# Changing a nanobody against a cyclic nucleotide-binding protein

The target is a cyclic nucleotide-binding domain-containing protein from Oceanospirillales: MSDEEDVFLVLRRVLETMAPLKEKDWLEMRPHLRKEAYGKGEVVLEAGQLAGRFWFVAQGLMRNVYTTPDGREFNKSFIDAPGFCGAMTELVHGMPSRFSIQALEPTIALSIPIKWYREACDTNVTFDRLARAQAQYLALKKEDREAELLLDDATTRYQQFQKEYPSLEQRIPAYHIAAYMGITEVALSRLKRKLKSQESGES

The starting binder is a nanobody (VHH): QVQLAESGGGLVQPGGSLRLSCSASGGTDSILFEGWYRQAPGKQRELVASILVSKRGATNYADSVKGRFTISRDNVEKRVYLEMNNLKPEDTAVYYCNALTVTKNYWGQGTQVTVSS

Here is the predicted structure of the unmutated complex.
């Protein structure tokens, strides 16, 4: 019971950092939230499916992953709690996600109905402001990621991964990092060895 | 188990300034937010300011203190501060340090702030 109250309080505090949130606004949102727990490896949303919901991740770790027709995986992004997660195509256009969402650790989340979210944004300026803040944040992240992929070499992209996700390298297998960078695990190992040599002055 | 320790309270004249400090020890890696609440006699405890424990350090303030109070965090020393400027008699309260995790809400013992001529 106190655990349930604390997870909702975490969401409330995050929202309060994004825009002013009155008690009445919180009370409008609160009944629509659903607490969900996912085990390590559990698929939260499969590519091609509609969830009808999006998520606030309060604790744990998720990945957004693309899978090619031949079965290769590319990690689009990670959600290291706290943070929001979901398919923008479904949220905006009602279209299925092109990526899957999977828990990489035991994860505690709150799911939010897309139908309620759309109506709330249309009828309550507080939720519209919150939606704008999140959309602007995500757009800037996407711009940085695009520039990284187009302009930066693998060494720079690895260093940017470490900066963006400072705790993740110790929490996930190397192949997830390689899939995020779009390189092989062997190539990542070579790159890490080269950087370690340069840091120790062995060049 | 997170333990919180406040300091910096005291007596100050209206228009004066105080700086509260809070240190966190124990299982601090799970802390998502830190903040300050206050409780005046006969009133409920209310949020004064909160800060997200991250590089961004996003903050939030009660309307009654915006522009006068500033919350900040030293991520290295794991200390949170509340700079209180232009203090008013209605700011008189016991101020509590707070740490929020997914599973538990932790409180310090409180420090008295009194704003009086």
């Amino acid at each position: 019971m106190s655990d349930e109250e604390d997870v909702f309080l975490v969401l409330r505090r995050v929202l309060e950092t994004m825009a002013p949130l009155k008690e009445k606004d919180w009370l409008e949102m609160r009944p629509h939230l659903r607490k969900e727990a996912y085990g390590k490896g559990e698929v939260v949303l499969e590519a091609g499916q509609l969830a009808g919901r999006f998520w606030f991740v309060a604790q744990g770790l998720m990945r957004n992953v693309y899978t090619t027709p031949d079965g290769r995986e590319f990690n689009k992004s990670f959600i290291d709690a706290p943070g929001f997660c979901g398919a923008m195509t479904e949220l905006v256009h009602g279209m299925p996600s092109r990526f899957s969402i999977q828990a990489l650790e035991p994860t505690i989340a709150l799911s939010i109905p897309i139908k309620w979210y759309r109506e709330a944004c249309d009828t309550n300026v507080t939720f519209d402001r919150l939606a704008r803040a999140q959309a602007q944040y995500l757009a800037l992240k996407k711009e940085d990621r695009e520039a990284e992929l187009l302009l930066d070499d693998a060494t720079t992209r690895y260093q940017q991964f470490q900066k963006e996700y400072p705790s993740l390298e110790q929490r996930i297998p190397a192949y997830h990092i390689a899939a995020y960078m779009g390189i092989t695990e062997v190539a990542l190992s070579r790159l890490k060895r080269k950087l370690k040599s340069q840091e120790s002055g062995e060049s | 188990q997170v333990q919180l320790a406040e300091s910096g309270g005291g007596l100050v004249q209206p228009g004066g300034s105080l700086r509260l400090s809070c240190s966190a020890s124990g299982g601090t890696d799970s802390i998502l937010f830190e903040g300050w609440y206050r409780q005046a006699p006969g009133k409920q405890r209310e949020l004064v300011a909160s800060i997200l424990v991250s590089k961004r350090g996003a903050t939030n303030y009660a309307d009654s203190v915006k522009g006068r109070f500033t919350i900040s965090r030293d991520n290295v020393e794991k200390r949170v501060y509340l700079e209180m400027n232009n203090l008013k008699p209605e700011d008189t309260a016991v101020y509590y340090c707070n740490a929020l995790t997914v599973t538990k809400n932790y409180w310090g013992q409180g420090t008295q702030v009194t704003v009086s001529s």

The site centres on a helical stretch of the target from D6 to T17, where hydrophobic V7, L9, V10 and V14 lie among charged D6, R13 and E16. Nearby are target strand residues A58, Q59 and I108, a loop carrying P82, and further helices.

At the start, the binder's CDR1 loop rests L32 and F33 on the central helix, framework Y37 hydrogen-bonds to target R13, and CDR3 reaches both helix and strands. Numbering is sequential along each chain and follows no antibody scheme.

All structures and outcomes here are computed predictions, untested by experiment. Each mutant is made from, and compared with, the best design so far, called the incumbent.

## A58P

Q: Does A58P hurt the binder's predicted binding?

A: No, it is essentially unchanged, and the incumbent stays. Binder A58, in CDR2, lies against target T17. Proline keeps that contact, so its ring appears to fit without adding anything.

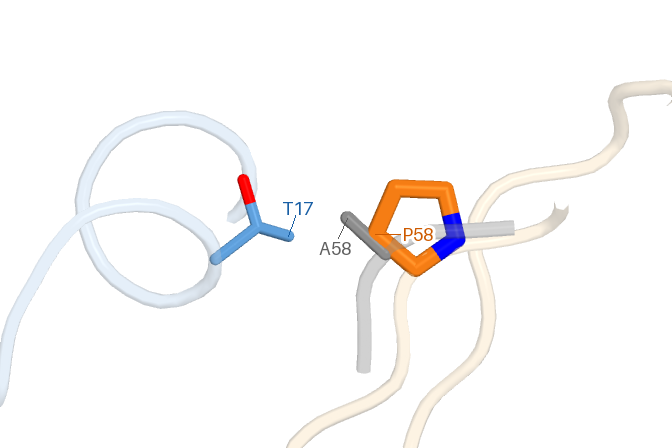
Binder change A58P is shown beside target T17, with the old side chain gray, the new one orange and target residues blue. In every panel, a dashed line is a polar contact in that particular model; the text goes by what most predictions agree on, which may be fewer bonds.

## K55R

Q: What is the predicted binding outcome of K55R?

A: No meaningful shift, so lysine stays. Binder K55, in CDR2, only grazes target K163 and P166. Arginine preserves the charge, but the mutant cannot be placed reliably, so its contacts are unknown.

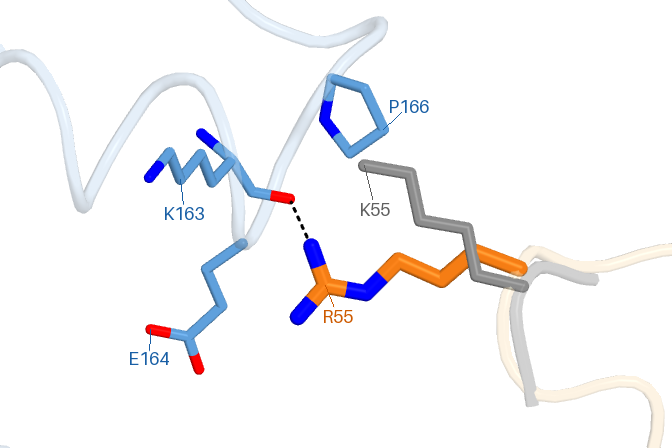
Binder change K55R is shown with target K163, E164 and P166.

## T101P

Q: Is T101P expected to enhance binding to the target?

A: No, it reduces predicted binding and is dropped. Binder T101, in CDR3, only brushes target D6 and V10, and the mutant has no dependable pose. Proline restricts the backbone and removes its amide hydrogen, which may distort the loop.

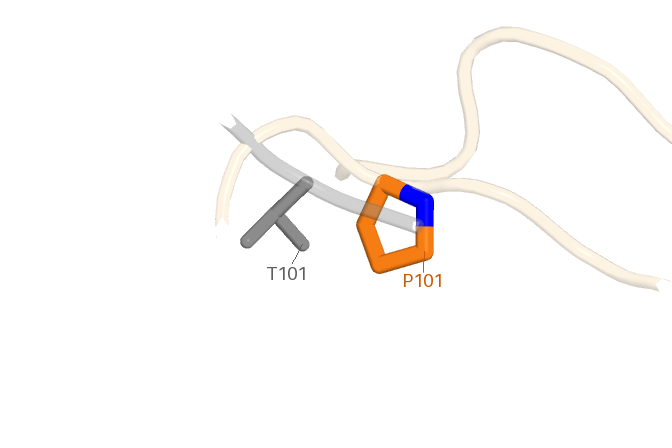
Binder change T101P is shown with no target residue close enough to draw.

## V102I

Q: Does V102I leave predicted binding better or worse than the incumbent's?

A: Worse, so valine stays. Binder V102, in CDR3, nestles among target V7, A58, Q59 and I108. The mutant's placement is uncertain, but this niche may have no room for isoleucine's extra carbon.

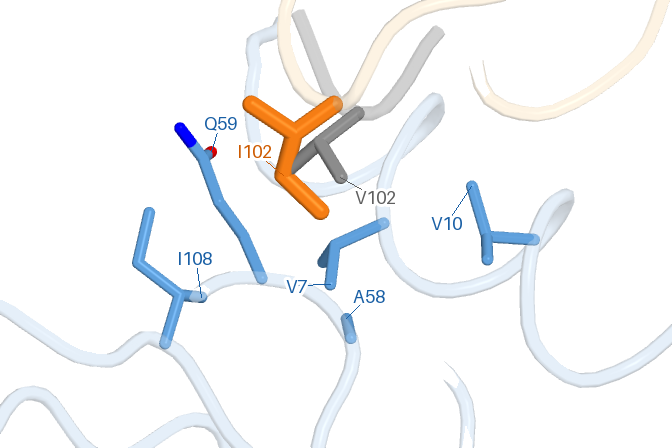
Binder change V102I is shown among target V7, V10, A58, Q59 and I108.

## L100E

Q: Would L100E hurt the binder's modelled grip?

A: Yes, it is predicted to weaken binding and is discarded. Binder L100, in CDR3, covers target L9 and V10, whereas the mutant finds no convincing pose. Burying a charge against these hydrophobic residues, near the target's acidic D6, is probably costly.

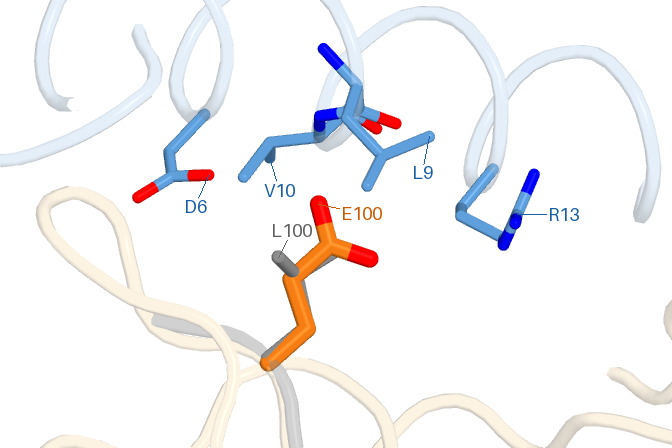
Binder change L100E, laid onto the earlier design's pose, is shown with target D6, L9, V10 and R13.

## L52T

Q: Does L52T hurt predicted binding?

A: Yes, it does, and the incumbent stays. Binder L52, in CDR2, makes only glancing contact with target P82, and the mutant cannot be positioned with confidence. The contacts explain little, though a hydroxyl may suit this nonpolar spot poorly.

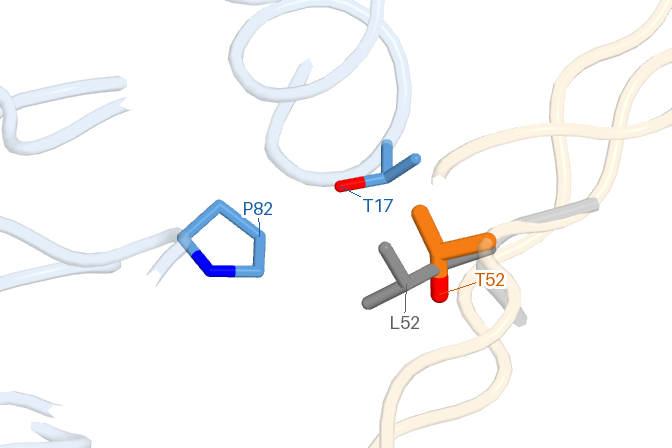
Binder change L52T, laid onto the earlier design's pose, is shown with target T17 and P82.

## S54N

Q: What is the computed binding outcome of S54N?

A: An improvement, and this mutant becomes the incumbent. Neither serine nor asparagine at this CDR2 position touches the target consistently, so the contacts do not explain the gain.

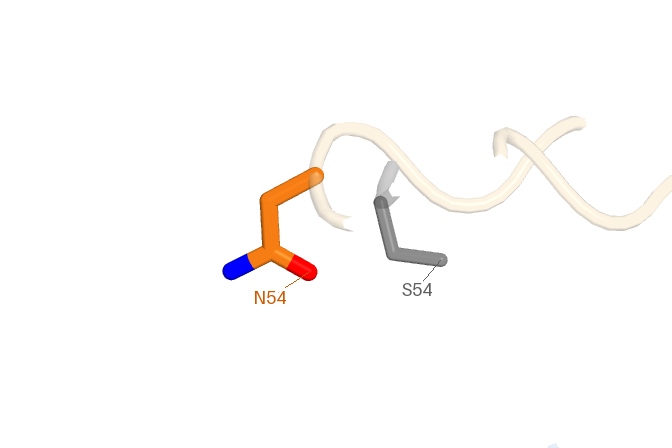
Binder change S54N is shown with no target residue near enough to draw.

## G57S and K104G

Q: Do G57S and K104G together enhance predicted binding?

A: Yes, and both are carried forward. Binder position 57, in CDR2, has no lasting target contact either way. In CDR3, position 104 hydrogen-bonds to target D6 through its backbone, which glycine preserves. Elsewhere, target R13 gains a hydrogen bond from binder N98 and packing from binder L100. CDR3 may settle differently, but neither change can be credited alone.

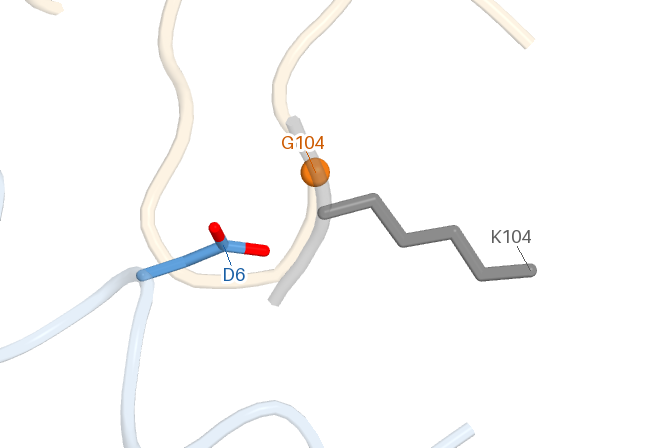
Binder change K104G is shown with target D6.

## L32A, K55S and T103S

Q: Do L32A, K55S and T103S leave predicted binding better or worse?

A: Better, and all three join the incumbent. Binder A32 touches target V10 and P82 as leucine did, and CDR3 position 103 still skims target D3 and D6. Binder K55, which by now hydrogen-bonds to the backbone of target D80, gives way to a serine that grazes target E164 and Y165.

Meanwhile, binder N54 settles against target P82 and hydrogen-bonds to its backbone, and binder R56 gains a hydrogen bond to target Q134. Smaller side chains may let CDR2 sit closer, though their separate effects are unresolved.

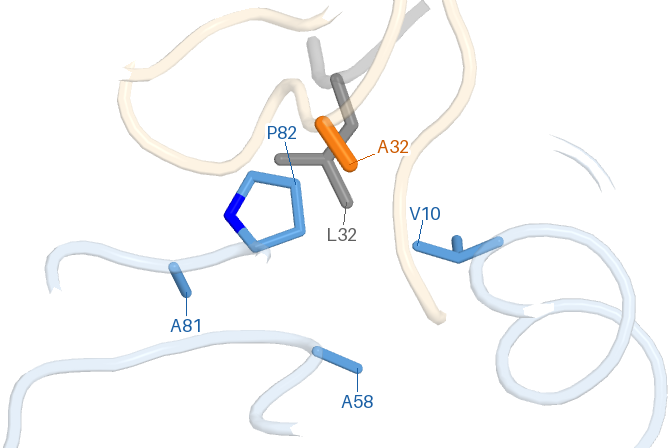
Binder change L32A is shown with target V10, A58, A81 and P82.

## R56I, A58T and V102R

Q: Would R56I, A58T and V102R hurt the binder's modelled grip?

A: Yes, predicted binding weakens greatly, and none is kept. In the incumbent, binder R56 engages target Q134 and Y137, and binder A58 meets target T17. Binder V102 fills its niche and shares a backbone hydrogen bond with target V7. The mutant has no reliable pose. Since even isoleucine is unfavorable at 102, a long, charged arginine is the likeliest cause, though it is not tested alone.

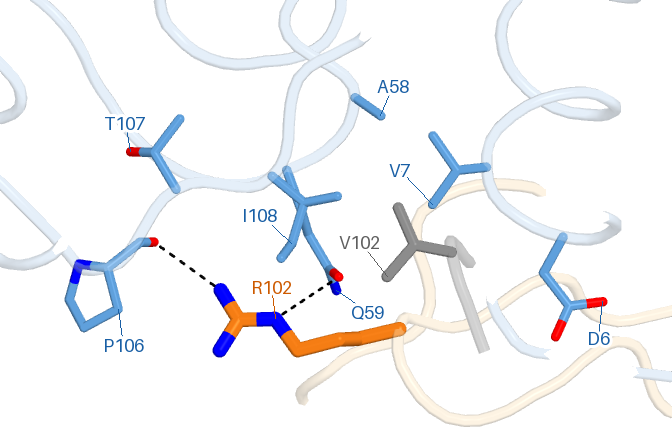
Binder change V102R is shown with target residues including V7, A58, Q59 and I108.

## F33Y and T101R

Q: Do F33Y and T101R hurt predicted binding?

A: No, it is essentially unchanged, and the incumbent stays. Binder F33 spans target R13, V14 and T17, while tyrosine keeps only R13. Binder R101, like threonine, hardly meets the target. Binder L52 picks up target V14 and T17, and binder V102 gains target I108 but loses its backbone bond to V7. These gains and losses may cancel.

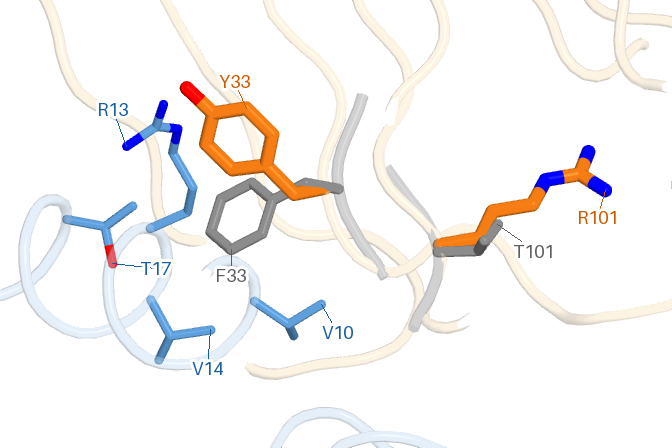
Binder changes F33Y and T101R are shown with target V10, R13, V14 and T17.

## N105R

Q: What is the predicted binding outcome of N105R?

A: A large reduction, so asparagine stays. Binder N105, in CDR3, lightly touches target D6, L9 and R13, and the mutant cannot be placed reliably. Arginine may crowd the helix or repel the target's positively charged R13.

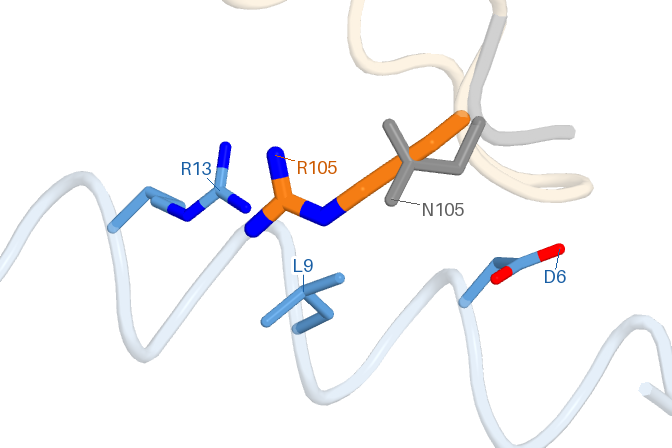
Binder change N105R, laid onto the earlier design's pose, is shown with target D6, L9 and R13.

## A32I, A58T and T101S

Q: Are A32I, A58T and T101S expected to enhance binding?

A: No, predicted binding is about the same, and none is adopted. Each binder position keeps its target partners: 32 meets V10 and P82, 58 meets T17, and 101 brushes D6 and V10. Binder S55 gains target P166, while binder N54 loses its hold on target P82 and binder R56 its bond to target Q134. Those contacts seem replaceable here.

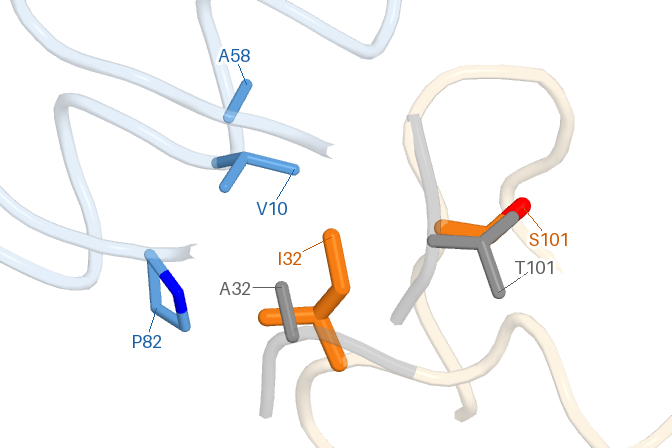
Binder changes A32I and T101S are shown with target V10, A58 and P82.

## L52V

Q: Does L52V leave predicted binding better or worse than the incumbent's?

A: Better, and it is carried forward. Binder L52 rests on target P82, and valine reaches V14 as well, although binder F33 loses target V14 and T17. Valine resembles the earlier threonine in shape but lacks its hydroxyl. That suggests a preference for a compact, nonpolar residue, although the two mutants come from different incumbents.

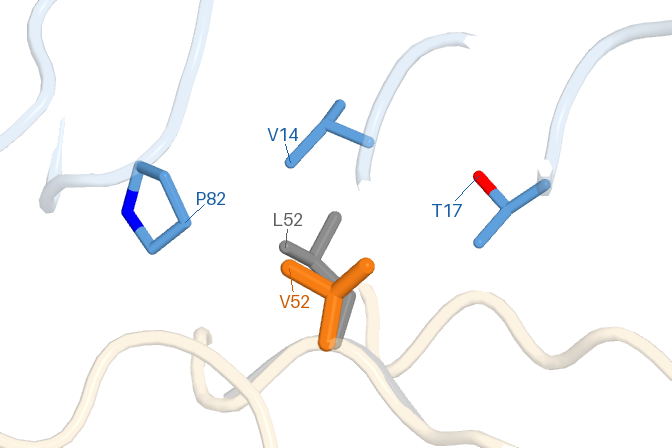
Binder change L52V is shown with target V14, T17 and P82.

## V53I, N54F and S55T

Q: Would V53I, N54F and S55T hurt the binder's modelled grip?

A: Yes, they are predicted to weaken binding and are dropped. Binder position 53 stays marginal. Binder N54 and S55 hydrogen-bond in the incumbent to the backbones of target P82 and E164, respectively. Their replacements offer only packing, F54 against target P82, G83 and Y137, and T55 against target E164.

Binder V52 also trades target P82 for T17, binder L100 gains target R13, and binder R56 forms a salt bridge with target D144. The lost hydrogen bonds may outweigh these additions, but no single change is isolated.

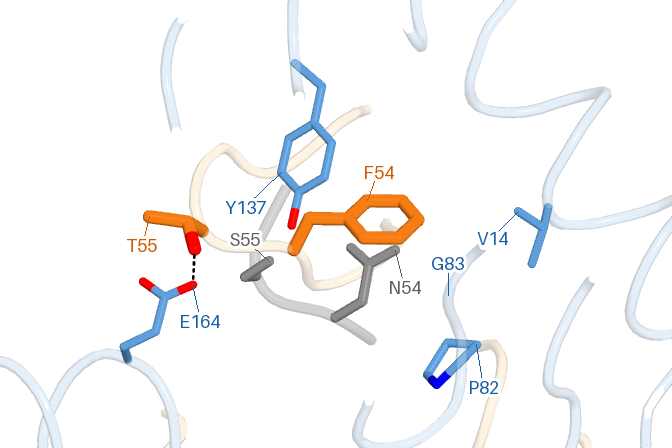
Binder changes N54F and S55T, with the old binder laid onto the new pose, are shown with target V14, P82, G83, Y137 and E164.

## F33V

Q: Does F33V hurt predicted binding?

A: No, it helps, and this mutant becomes the incumbent. Binder F33 now leans only on target R13. Valine keeps that contact, and binder framework residue N60 gains packing against target E16. Removing an underused ring may let the binder sit more snugly along the helix.

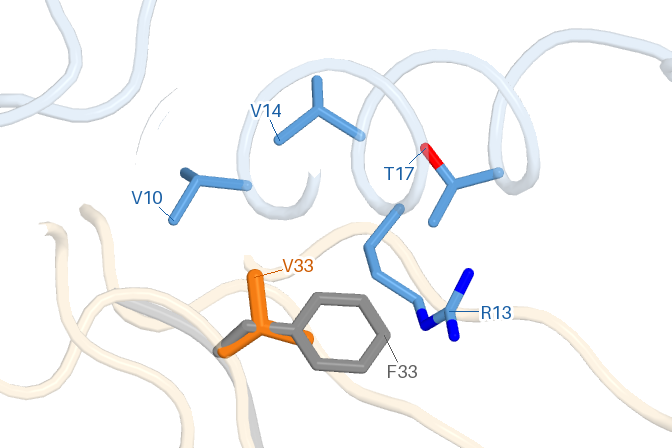
Binder change F33V is shown with target V10, R13, V14 and T17.

## S30A and G104K

Q: What is the computed binding outcome of S30A with G104K?

A: No meaningful shift, so neither is kept. Binder position 30, in CDR1, loses a faint contact with target Q59. Restoring lysine at 104 preserves the backbone bond to target D6, suggesting that glycine is not essential there.

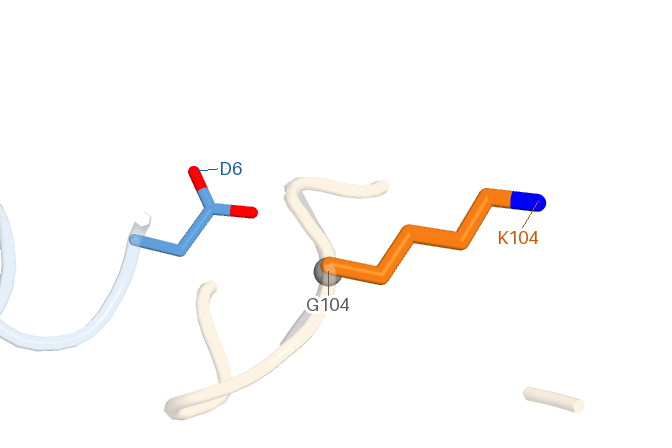
Binder change G104K is shown with target D6.

## R56I

Q: Is R56I expected to enhance binding to the target?

A: No, predicted binding is about equal, and arginine stays. Isoleucine at this CDR2 position loses the hydrogen bond to target Q134 but still lies against target Y137, so the bond appears dispensable. With A58T also tolerated in another combination, this points further to V102R as the cause of their shared mutant's large loss.

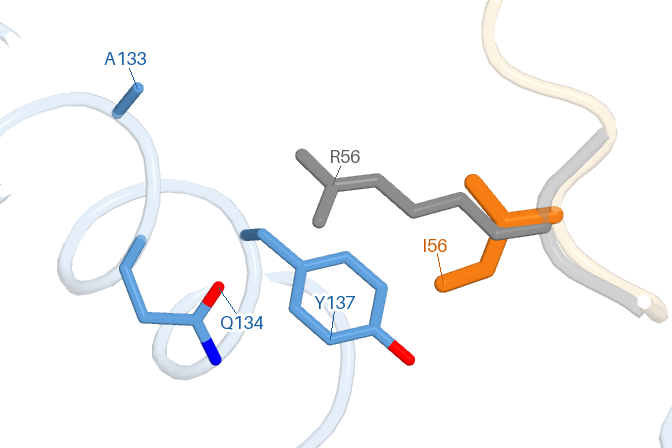
Binder change R56I is shown with target A133, Q134 and Y137.

## The final design

The best design carries L32A, F33V, L52V, S54N, K55S, G57S, T103S and K104G. It is predicted to bind far better than the start, with a confidently modelled interface.

Its sequence is: QVQLAESGGGLVQPGGSLRLSCSASGGTDSIAVEGWYRQAPGKQRELVASIVVNSRSATNYADSVKGRFTISRDNVEKRVYLEMNNLKPEDTAVYYCNALTVSGNYWGQGTQVTVSS

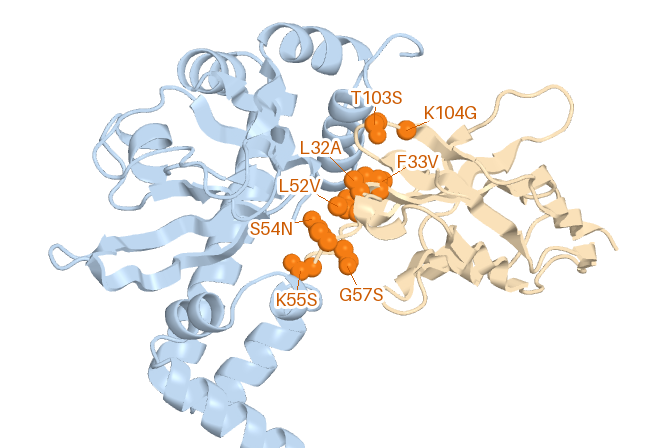
The final complex is shown with the target pale blue, the binder pale orange and side chains that differ from the start as orange spheres.

## What this target wants from a binder

The predictions favor a closely fitted, hydrophobic CDR3, with leucine at binder position 100 over target L9 and V10, and valine at 102 between target V7 and the strands. Backbone hydrogen bonds join binder 102 to target V7 and binder 104 to target D6, and either glycine or lysine serves at 104.

Along the helix and beside target P82, they favor compact, nonpolar binder residues: valine at 33 and 52, and alanine at the more tolerant 32. Binder Y37 hydrogen-bonds to target R13 and binder N60 meets target E16 and T17, though neither is varied. In CDR2, polar N54 and S55 reach the target's backbone, while 56 and 58 accept alternatives that keep their packing on target Y137 and T17.

The predictions disfavor glutamate at binder position 100, proline at 101, larger residues at 102, arginine at 105, threonine at 52, and added bulk across 53 to 55 together.